The target is a phage tail assembly chaperone from Variovorax. The site is a mostly helical surface where exposed hydrophobic side chains lie among arginines, lysines and aspartates.

Target sequence: MARLNLKPNPTFKAKVEIMQPGADSVEVEFVFKHRTRDEMDDFVKSLADMSLEDQVLAVACGWELVDPFNEENVKLLAQSYITAPAAIRDTYVRELIKARQKN

Starting binder, a 76-residue minibinder: MSKEKRLSKAIALAAMLFFLMYKIFGEEKDRKESEKLLKKVDKESLEEFNKAKEEEKKNGTRAGLDKALDYFNKNQ

Predicted complex (target, then binder):
Amino acid sequence: MARLNLKPNPTFKAKVEIMQPGADSVEVEFVFKHRTRDEMDDFVKSLADMSLEDQVLAVACGWELVDPFNEENVKLLAQSYITAPAAIRDTYVRELIKARQKN
Amino acid sequence: MSKEKRLSKAIALAAMLFFLMYKIFGEEKDRKESEKLLKKVDKESLEEFNKAKEEEKKNGTRAGLDKALDYFNKNQ
């Protein structure tokens, strides 16, 4: 008996600019979770209850780093690059909201 | 920053995101949810929400979003 996943949760990729102390920023590609409209509503309502690290874990499931994407390494990233969690979340939110500015 | 202040700012950001979803997708439920959330924020957060709303009106949805995110991130 075969099983098919009729509603896969697709992902999308976007580059996040991560600031380095005393050096040029680095672009790191993250794999972000796609959200349905109802899931988007729930995520937005939940922002007040999440730390920045929790927000990263809620929006992303992968990254273009040699280290595996997991809670321990997200915390290490946050401690090493204090602006990175917000940058990751902000990139996700901008992609999710589909800002309408065009040339 | 106090826990209450951080909560108010997070609620105001949520309200702005619902407002922007209303502007993009046109669903009244999002505007109503934004208004419901704004009843729970302090005066400073409401003022910053209104500044971001004015920025959206003048310079588009992305500009309004950026201004709201700047507010939320500075005092988190």

Every structure and binding effect below, however believable, is computed rather than measured. Each round makes a single substitution in the incumbent, meaning the best design so far. We begin with the starting binder, which the model cannot place on the target with any confidence.

Round 1 is A14L, in binder helix 1, and from what the model says it likely diminishes binding. Leucine needs more room than alanine, but neither version docks reliably, so there are no trustworthy contacts to explain the result. Ala14 stays.

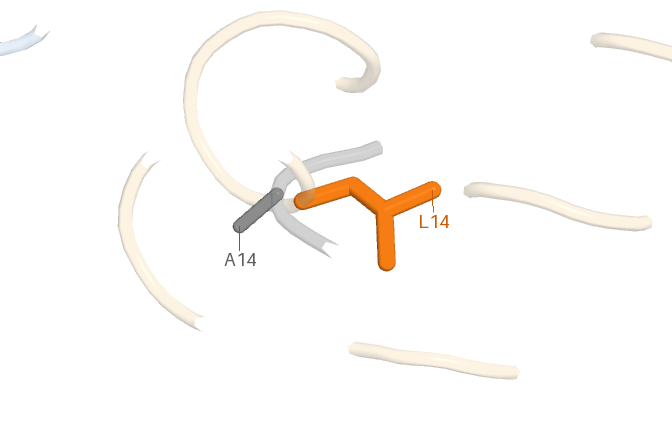
A14L, with the old binder laid onto the new pose, the old side chain gray and the new one orange; target residues, blue in the close-ups, are too distant to be drawn here. Each close-up shows one of several predicted models, with close polar atoms joined by dashes; the text counts only contacts that most of the models share.

After D66W in round 2, the predicted affinity is lower. A short acid in binder helix 4 becomes a bulky aromatic, but the placement remains too uncertain to tell whether size or charge is responsible. The starting design is kept.

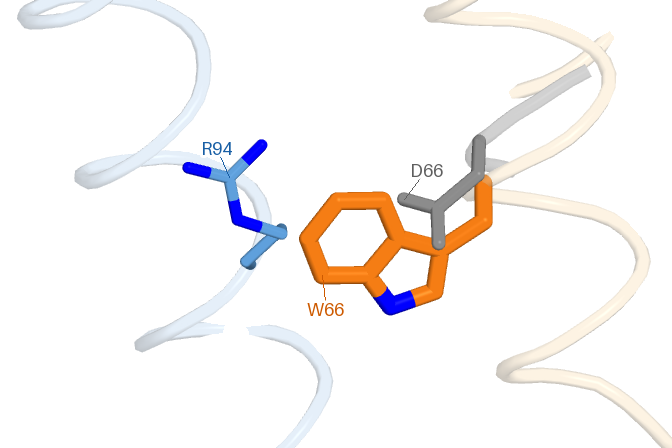
D66W, shown with target Arg94.

Round 3 tests L17P, and modelled binding is diminished. Again there is no dependable interface to inspect. Proline lacks the backbone NH that a helix uses for hydrogen bonding, so it may disturb binder helix 1. It is not carried forward.

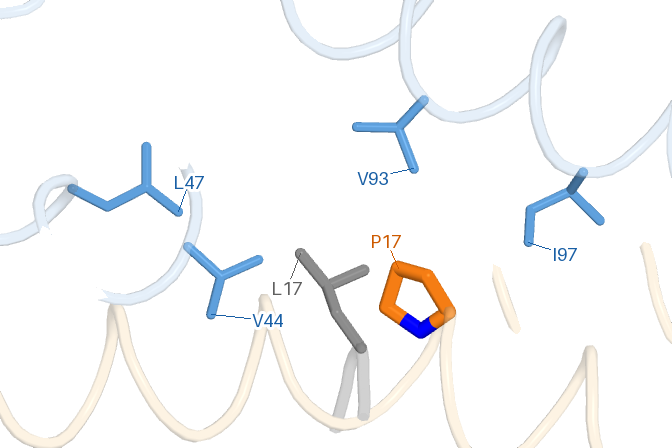
L17P, shown with target Val44, Leu47, Val93 and Ile97.

With L69R in round 4, the computed complex seems more loosely bound. This puts a positive charge at a hydrophobic position in binder helix 4. That could be awkward against such a basic site, though without a settled pose it is only a guess. The start remains the incumbent.

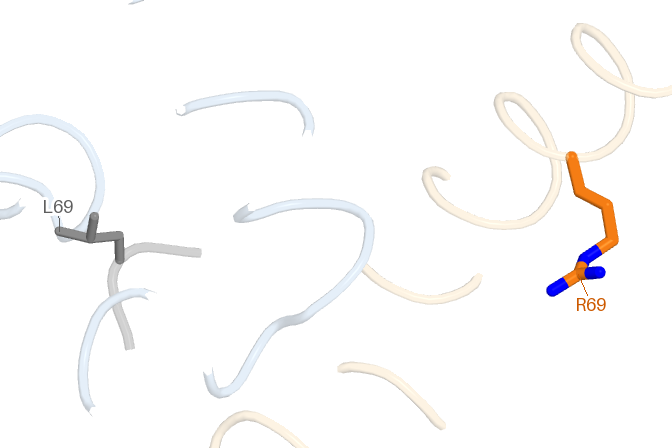
L69R, with the old binder laid onto the new pose and no target residue near enough to draw.

Round 5 is D66E, which the model says likely enhances binding by a wide margin. The binder now has a credible placement, with its Glu66 forming a salt bridge to target Arg94. Glutamate has the same charge as aspartate and is just one methylene longer, so the probable advantage is reach. Its greater preference for helices may help too. D66E becomes the incumbent.

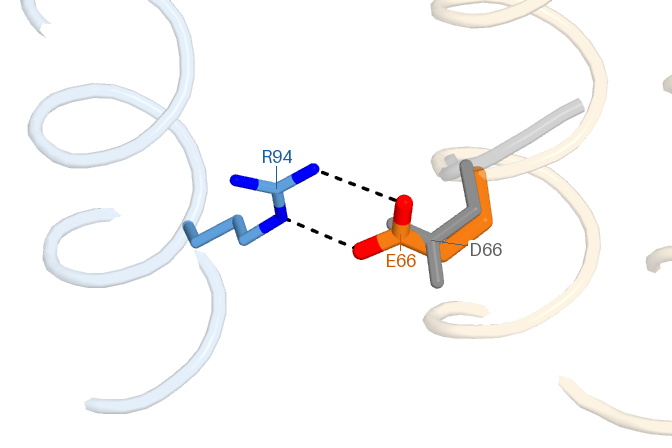
D66E, shown with target Arg94.

After L17Y in round 6, the expected affinity is higher. Binder Leu17 lies against target Val44 and Val93. Tyrosine keeps Val44, gives up Val93, rests on Met40 and Asp41, and hydrogen bonds to Asp41 and Arg100. A ring tipped with a hydroxyl seems well suited to this border between greasy and charged surface. Nearby contacts shift as well, with target Arg37 meeting binder Met21 in place of Phe25 and Glu27. The incumbent is now L17Y/D66E.

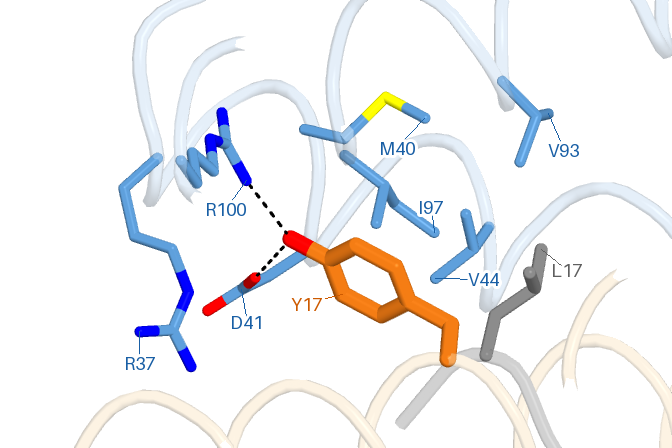
L17Y among target residues including Met40, Asp41, Val44 and Arg100.

Round 7 tests E66W, and predicted binding is greatly diminished. The tryptophan spreads across target Arg94, Ile97 and Lys98, but it cannot make glutamate's salt bridge, and binder Leu65 also comes away from Arg94. Covering more surface apparently does not repay the loss of the charge pair, so Glu66 stays.

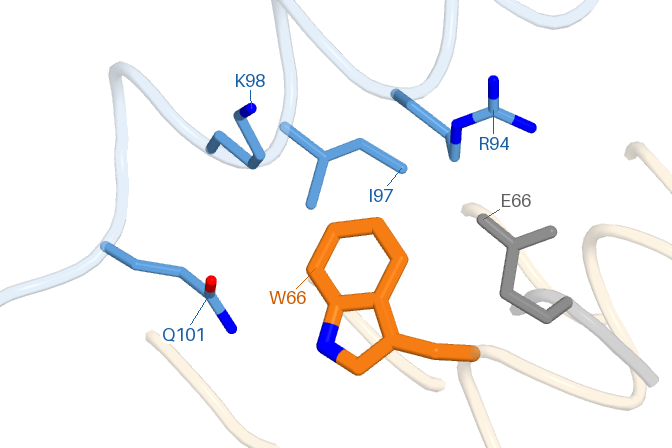
E66W, shown with target Arg94, Ile97, Lys98 and Gln101.

With Y17I in round 8, the modelled complex seems much more loosely bound. Isoleucine sits on target Val44 and Val93, just as leucine does, and gives up tyrosine's contact with Met40 and its hydrogen bonds to Asp41 and Arg100. Both aliphatic residues trail tyrosine, which suggests that hydrophobicity alone is not enough here. The binder keeps Tyr17.

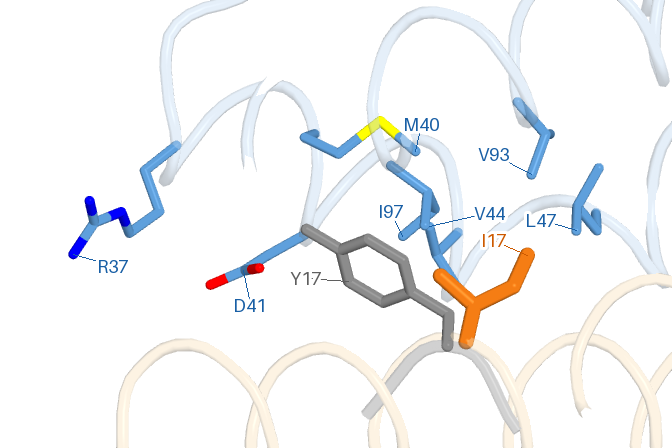
Y17I among target residues including Met40, Asp41, Val44 and Val93.

Round 9 is F18Y, and by the model's account it likely weakens binding a great deal. Phe18, in binder helix 1, rests against target Asp41 and Lys45. Tyrosine trades Lys45 for Val44 and hydrogen bonds to Asp41, while binder Tyr17 loses both its hydrogen bond and its packing with that aspartate. The neighbouring tyrosines may be competing for the same partner. The substitution is dropped.

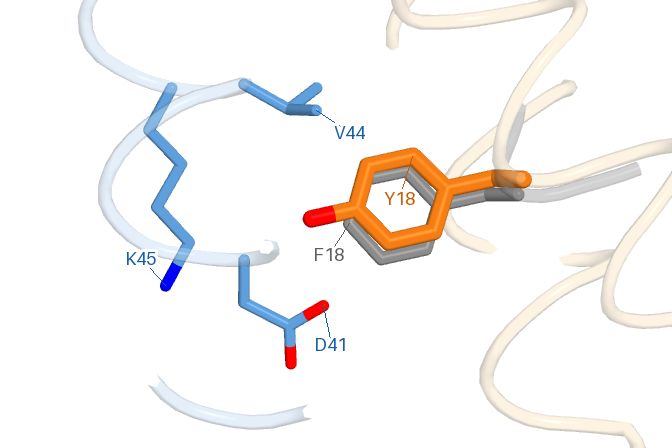
F18Y, shown with target Asp41, Val44 and Lys45.

After M21R in round 10, the computed affinity is far lower. Met21, further along binder helix 1, nestles against target Arg37 and Ile97. Arginine gains a salt bridge to target Asp41, but leaves Ile97 and brings its charge close to Arg37 and Arg100. Binder Tyr17 also loses its hydrogen bond to Arg100. Repulsion and the disturbed neighbour probably outweigh the new bridge, and Met21 is retained.

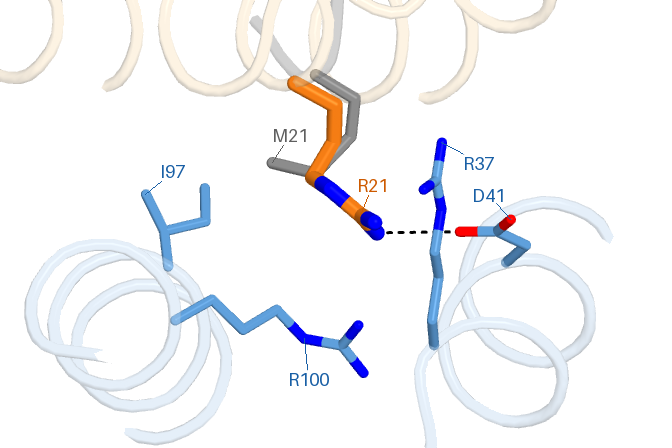
M21R, shown with target Arg37, Asp41, Ile97 and Arg100.

Round 11 tests L69A, and binding is predicted to fall sharply. From binder helix 4, Leu69 presses against target Asp90 and Arg94, which alanine only grazes. Binder Phe72 and Asn73 also lose their hold on target Arg89. Charged side chains have carbon stems that offer packing surface, and leucine seems to use them to seat this stretch of helix. The incumbent is unchanged.

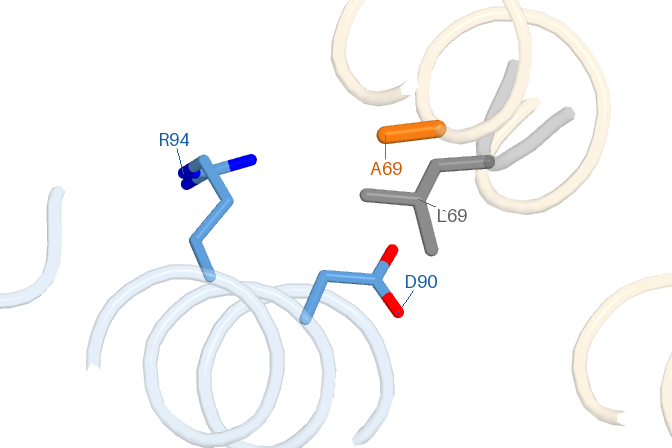
L69A, shown with target Asp90 and Arg94.

With F72L in round 12, the modelled complex seems more tightly bound. Both side chains lean on target Arg89 from near the end of binder helix 4, and nothing shifts elsewhere, so the contacts do not explain the gain. Leucine may simply fit more easily or favor the helix. The incumbent becomes L17Y/D66E/F72L.

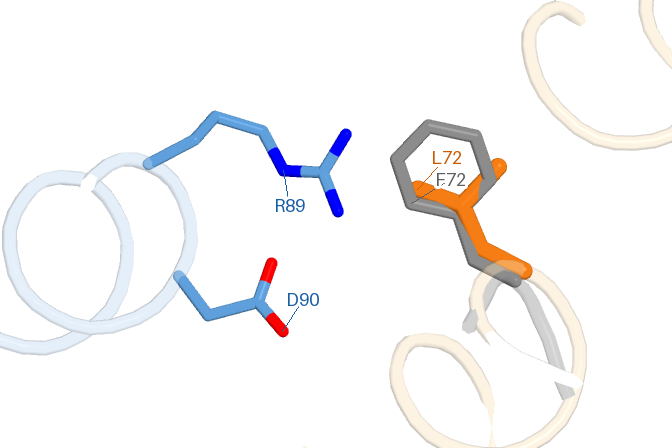
F72L, shown with target Arg89 and Asp90.

Round 13 is A14F, which according to the model likely diminishes binding severely. Binder Ala14 touches only target Val44, whereas phenylalanine also reaches Met40, Phe43, Leu47, Arg89 and Val93. Meanwhile binder Ala10 leaves target Leu47 and Ala48, and binder Tyr17 loses its hydrogen bond to Asp41. The ring probably acts as a wedge, finding contacts of its own while shifting helix 1 out of position. Ala14 stays.

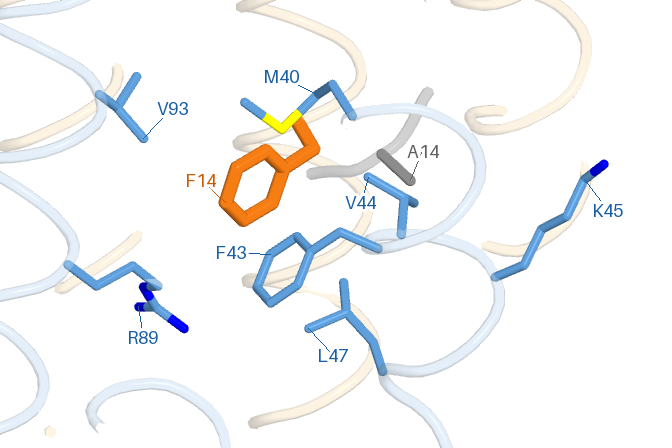
A14F among target residues including Met40, Phe43, Val44, Leu47 and Val93.

After F18R in round 14, the predicted affinity is much lower. Arginine forms salt bridges with target Asp38 and Asp41, but gives up phenylalanine's contact with Lys45, and binder Tyr17 again loses its grip on Asp41. Together with F18Y, this suggests that a polar group at binder position 18 engages the aspartate at Tyr17's expense. Phe18 is kept.

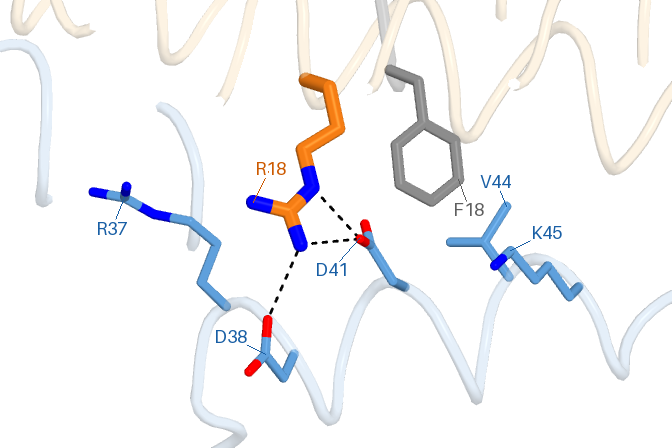
F18R among target residues including Asp38, Asp41 and Lys45.

Round 15 tests A10V, and computed binding is diminished. Either residue meets target Leu47 and Ala48, so the extra bulk finds no new partner. Elsewhere, binder Glu33 loses its salt bridge to target Lys45, and binder Leu72 slips off target Arg89. A beta-branched side chain may fit less well where helix 1 approaches the target closely. Ala10 remains.

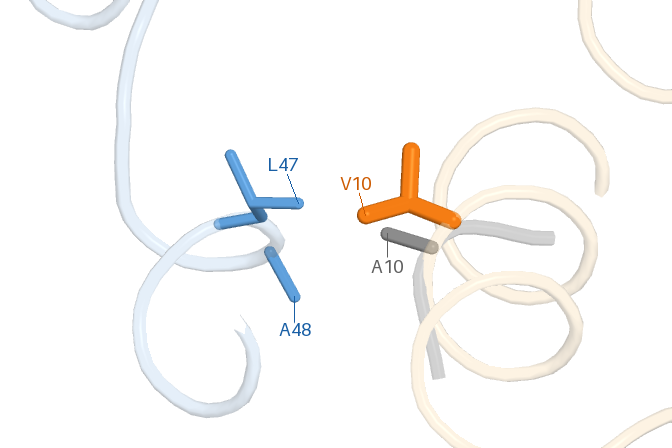
A10V, shown with target Leu47 and Ala48.

With R62M in round 16, the predicted complex seems more firmly held. Arg62, in binder helix 4, lies against target Arg94, placing like charges side by side. Methionine keeps that packing without the charge and extends to target Lys98 and Gln101, while binder Met21 picks up target Ile97. Relief of repulsion and broader packing could both contribute. The incumbent is now L17Y/R62M/D66E/F72L.

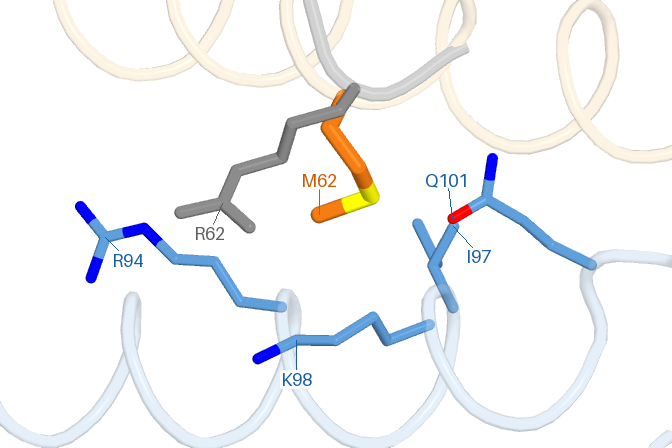
R62M, shown with target Arg94, Ile97, Lys98 and Gln101.

Round 17 puts E66W into this newer background, and the model says it likely reduces binding steeply. Tryptophan again covers target Arg94, Ile97 and Lys98 at the price of the salt bridge. This time binder Met62 also loses contact with Arg94 and Lys98, perhaps crowded out by the ring. The repeated result strengthens the case for Glu66, which stays.

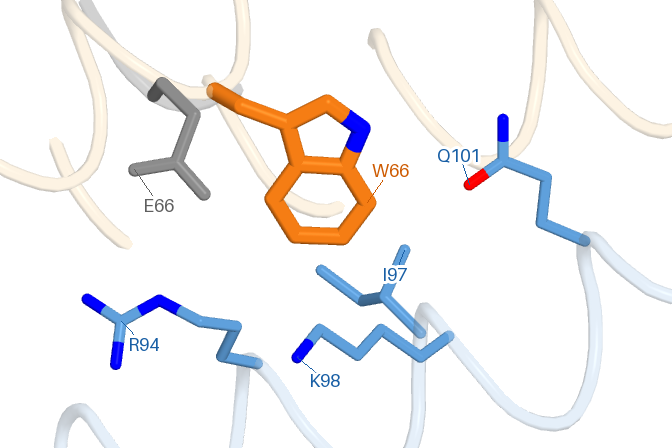
E66W, with the old binder laid onto the new pose, alongside target Arg94, Ile97, Lys98 and Gln101.

After N73T in round 18, the expected affinity is lower. Asn73, near the end of binder helix 4, hydrogen bonds to target Arg89 and Asp90, while threonine merely rests on Ala86. An amide can both accept from an arginine and donate to an aspartate, and threonine's hydroxyl presumably lacks the reach to do the same here. Asn73 is retained.

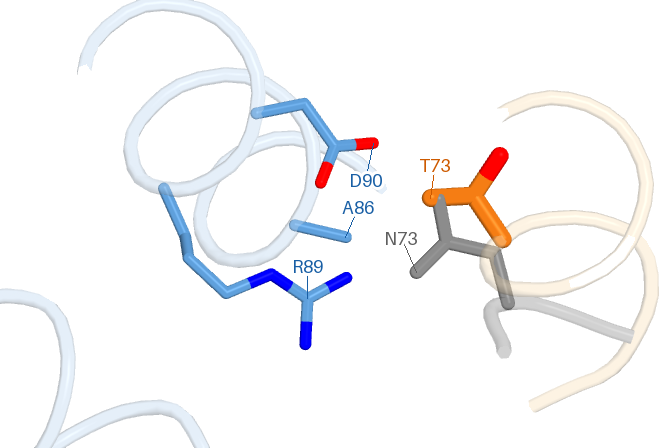
N73T, shown with target Ala86, Arg89 and Asp90.

The best design of the series is L17Y/R62M/D66E/F72L, which ranks far above the start and has a confidently predicted interface.

Its sequence is: MSKEKRLSKAIALAAMYFFLMYKIFGEEKDRKESEKLLKKVDKESLEEFNKAKEEEKKNGTMAGLEKALDYLNKNQ

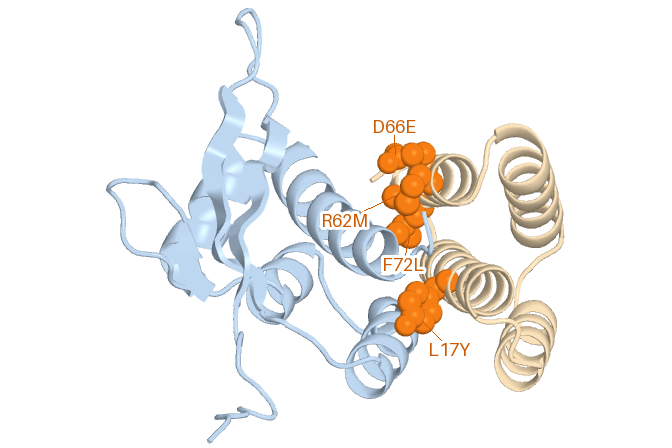
The whole final complex, with the target pale blue, the binder pale orange and the side chains that differ from the start as orange spheres.

For this target, the predictions favor a binder that lays helices 1 and 4 over the hydrophobic surface around target Val44, Val93 and Ile97 and complements the surrounding charges. On binder helix 1, they prefer small alanines at 10 and 14, facing target Val44, Leu47 and Ala48. Position 17 does best as tyrosine, which combines packing with hydrogen bonds to target Asp41 and Arg100. Nonpolar Phe18 and Met21 pack alongside it without competing for those partners. Binder helix 2 adds salt bridges from Asp30 to target Arg37 and from Glu33 to target Lys45, though no round tests them directly.

On binder helix 4, the largest predicted gain comes from glutamate at 66, paired with target Arg94, where both the shorter aspartate and tryptophan fare worse. Around it, the models favor an uncharged methionine at 62, leucines at 69 and 72 against target Asp90 and Arg89 respectively, and asparagine at 73 to hydrogen bond with that same pair.

The predictions argue against positive charge beside the target's arginines, proline within helix 1, extra bulk at binder positions 10 and 14, and trimming Leu69 to alanine. They also discourage any new contact, however attractive it looks alone, that costs binder Tyr17 its hydrogen bonds or Glu66 its salt bridge.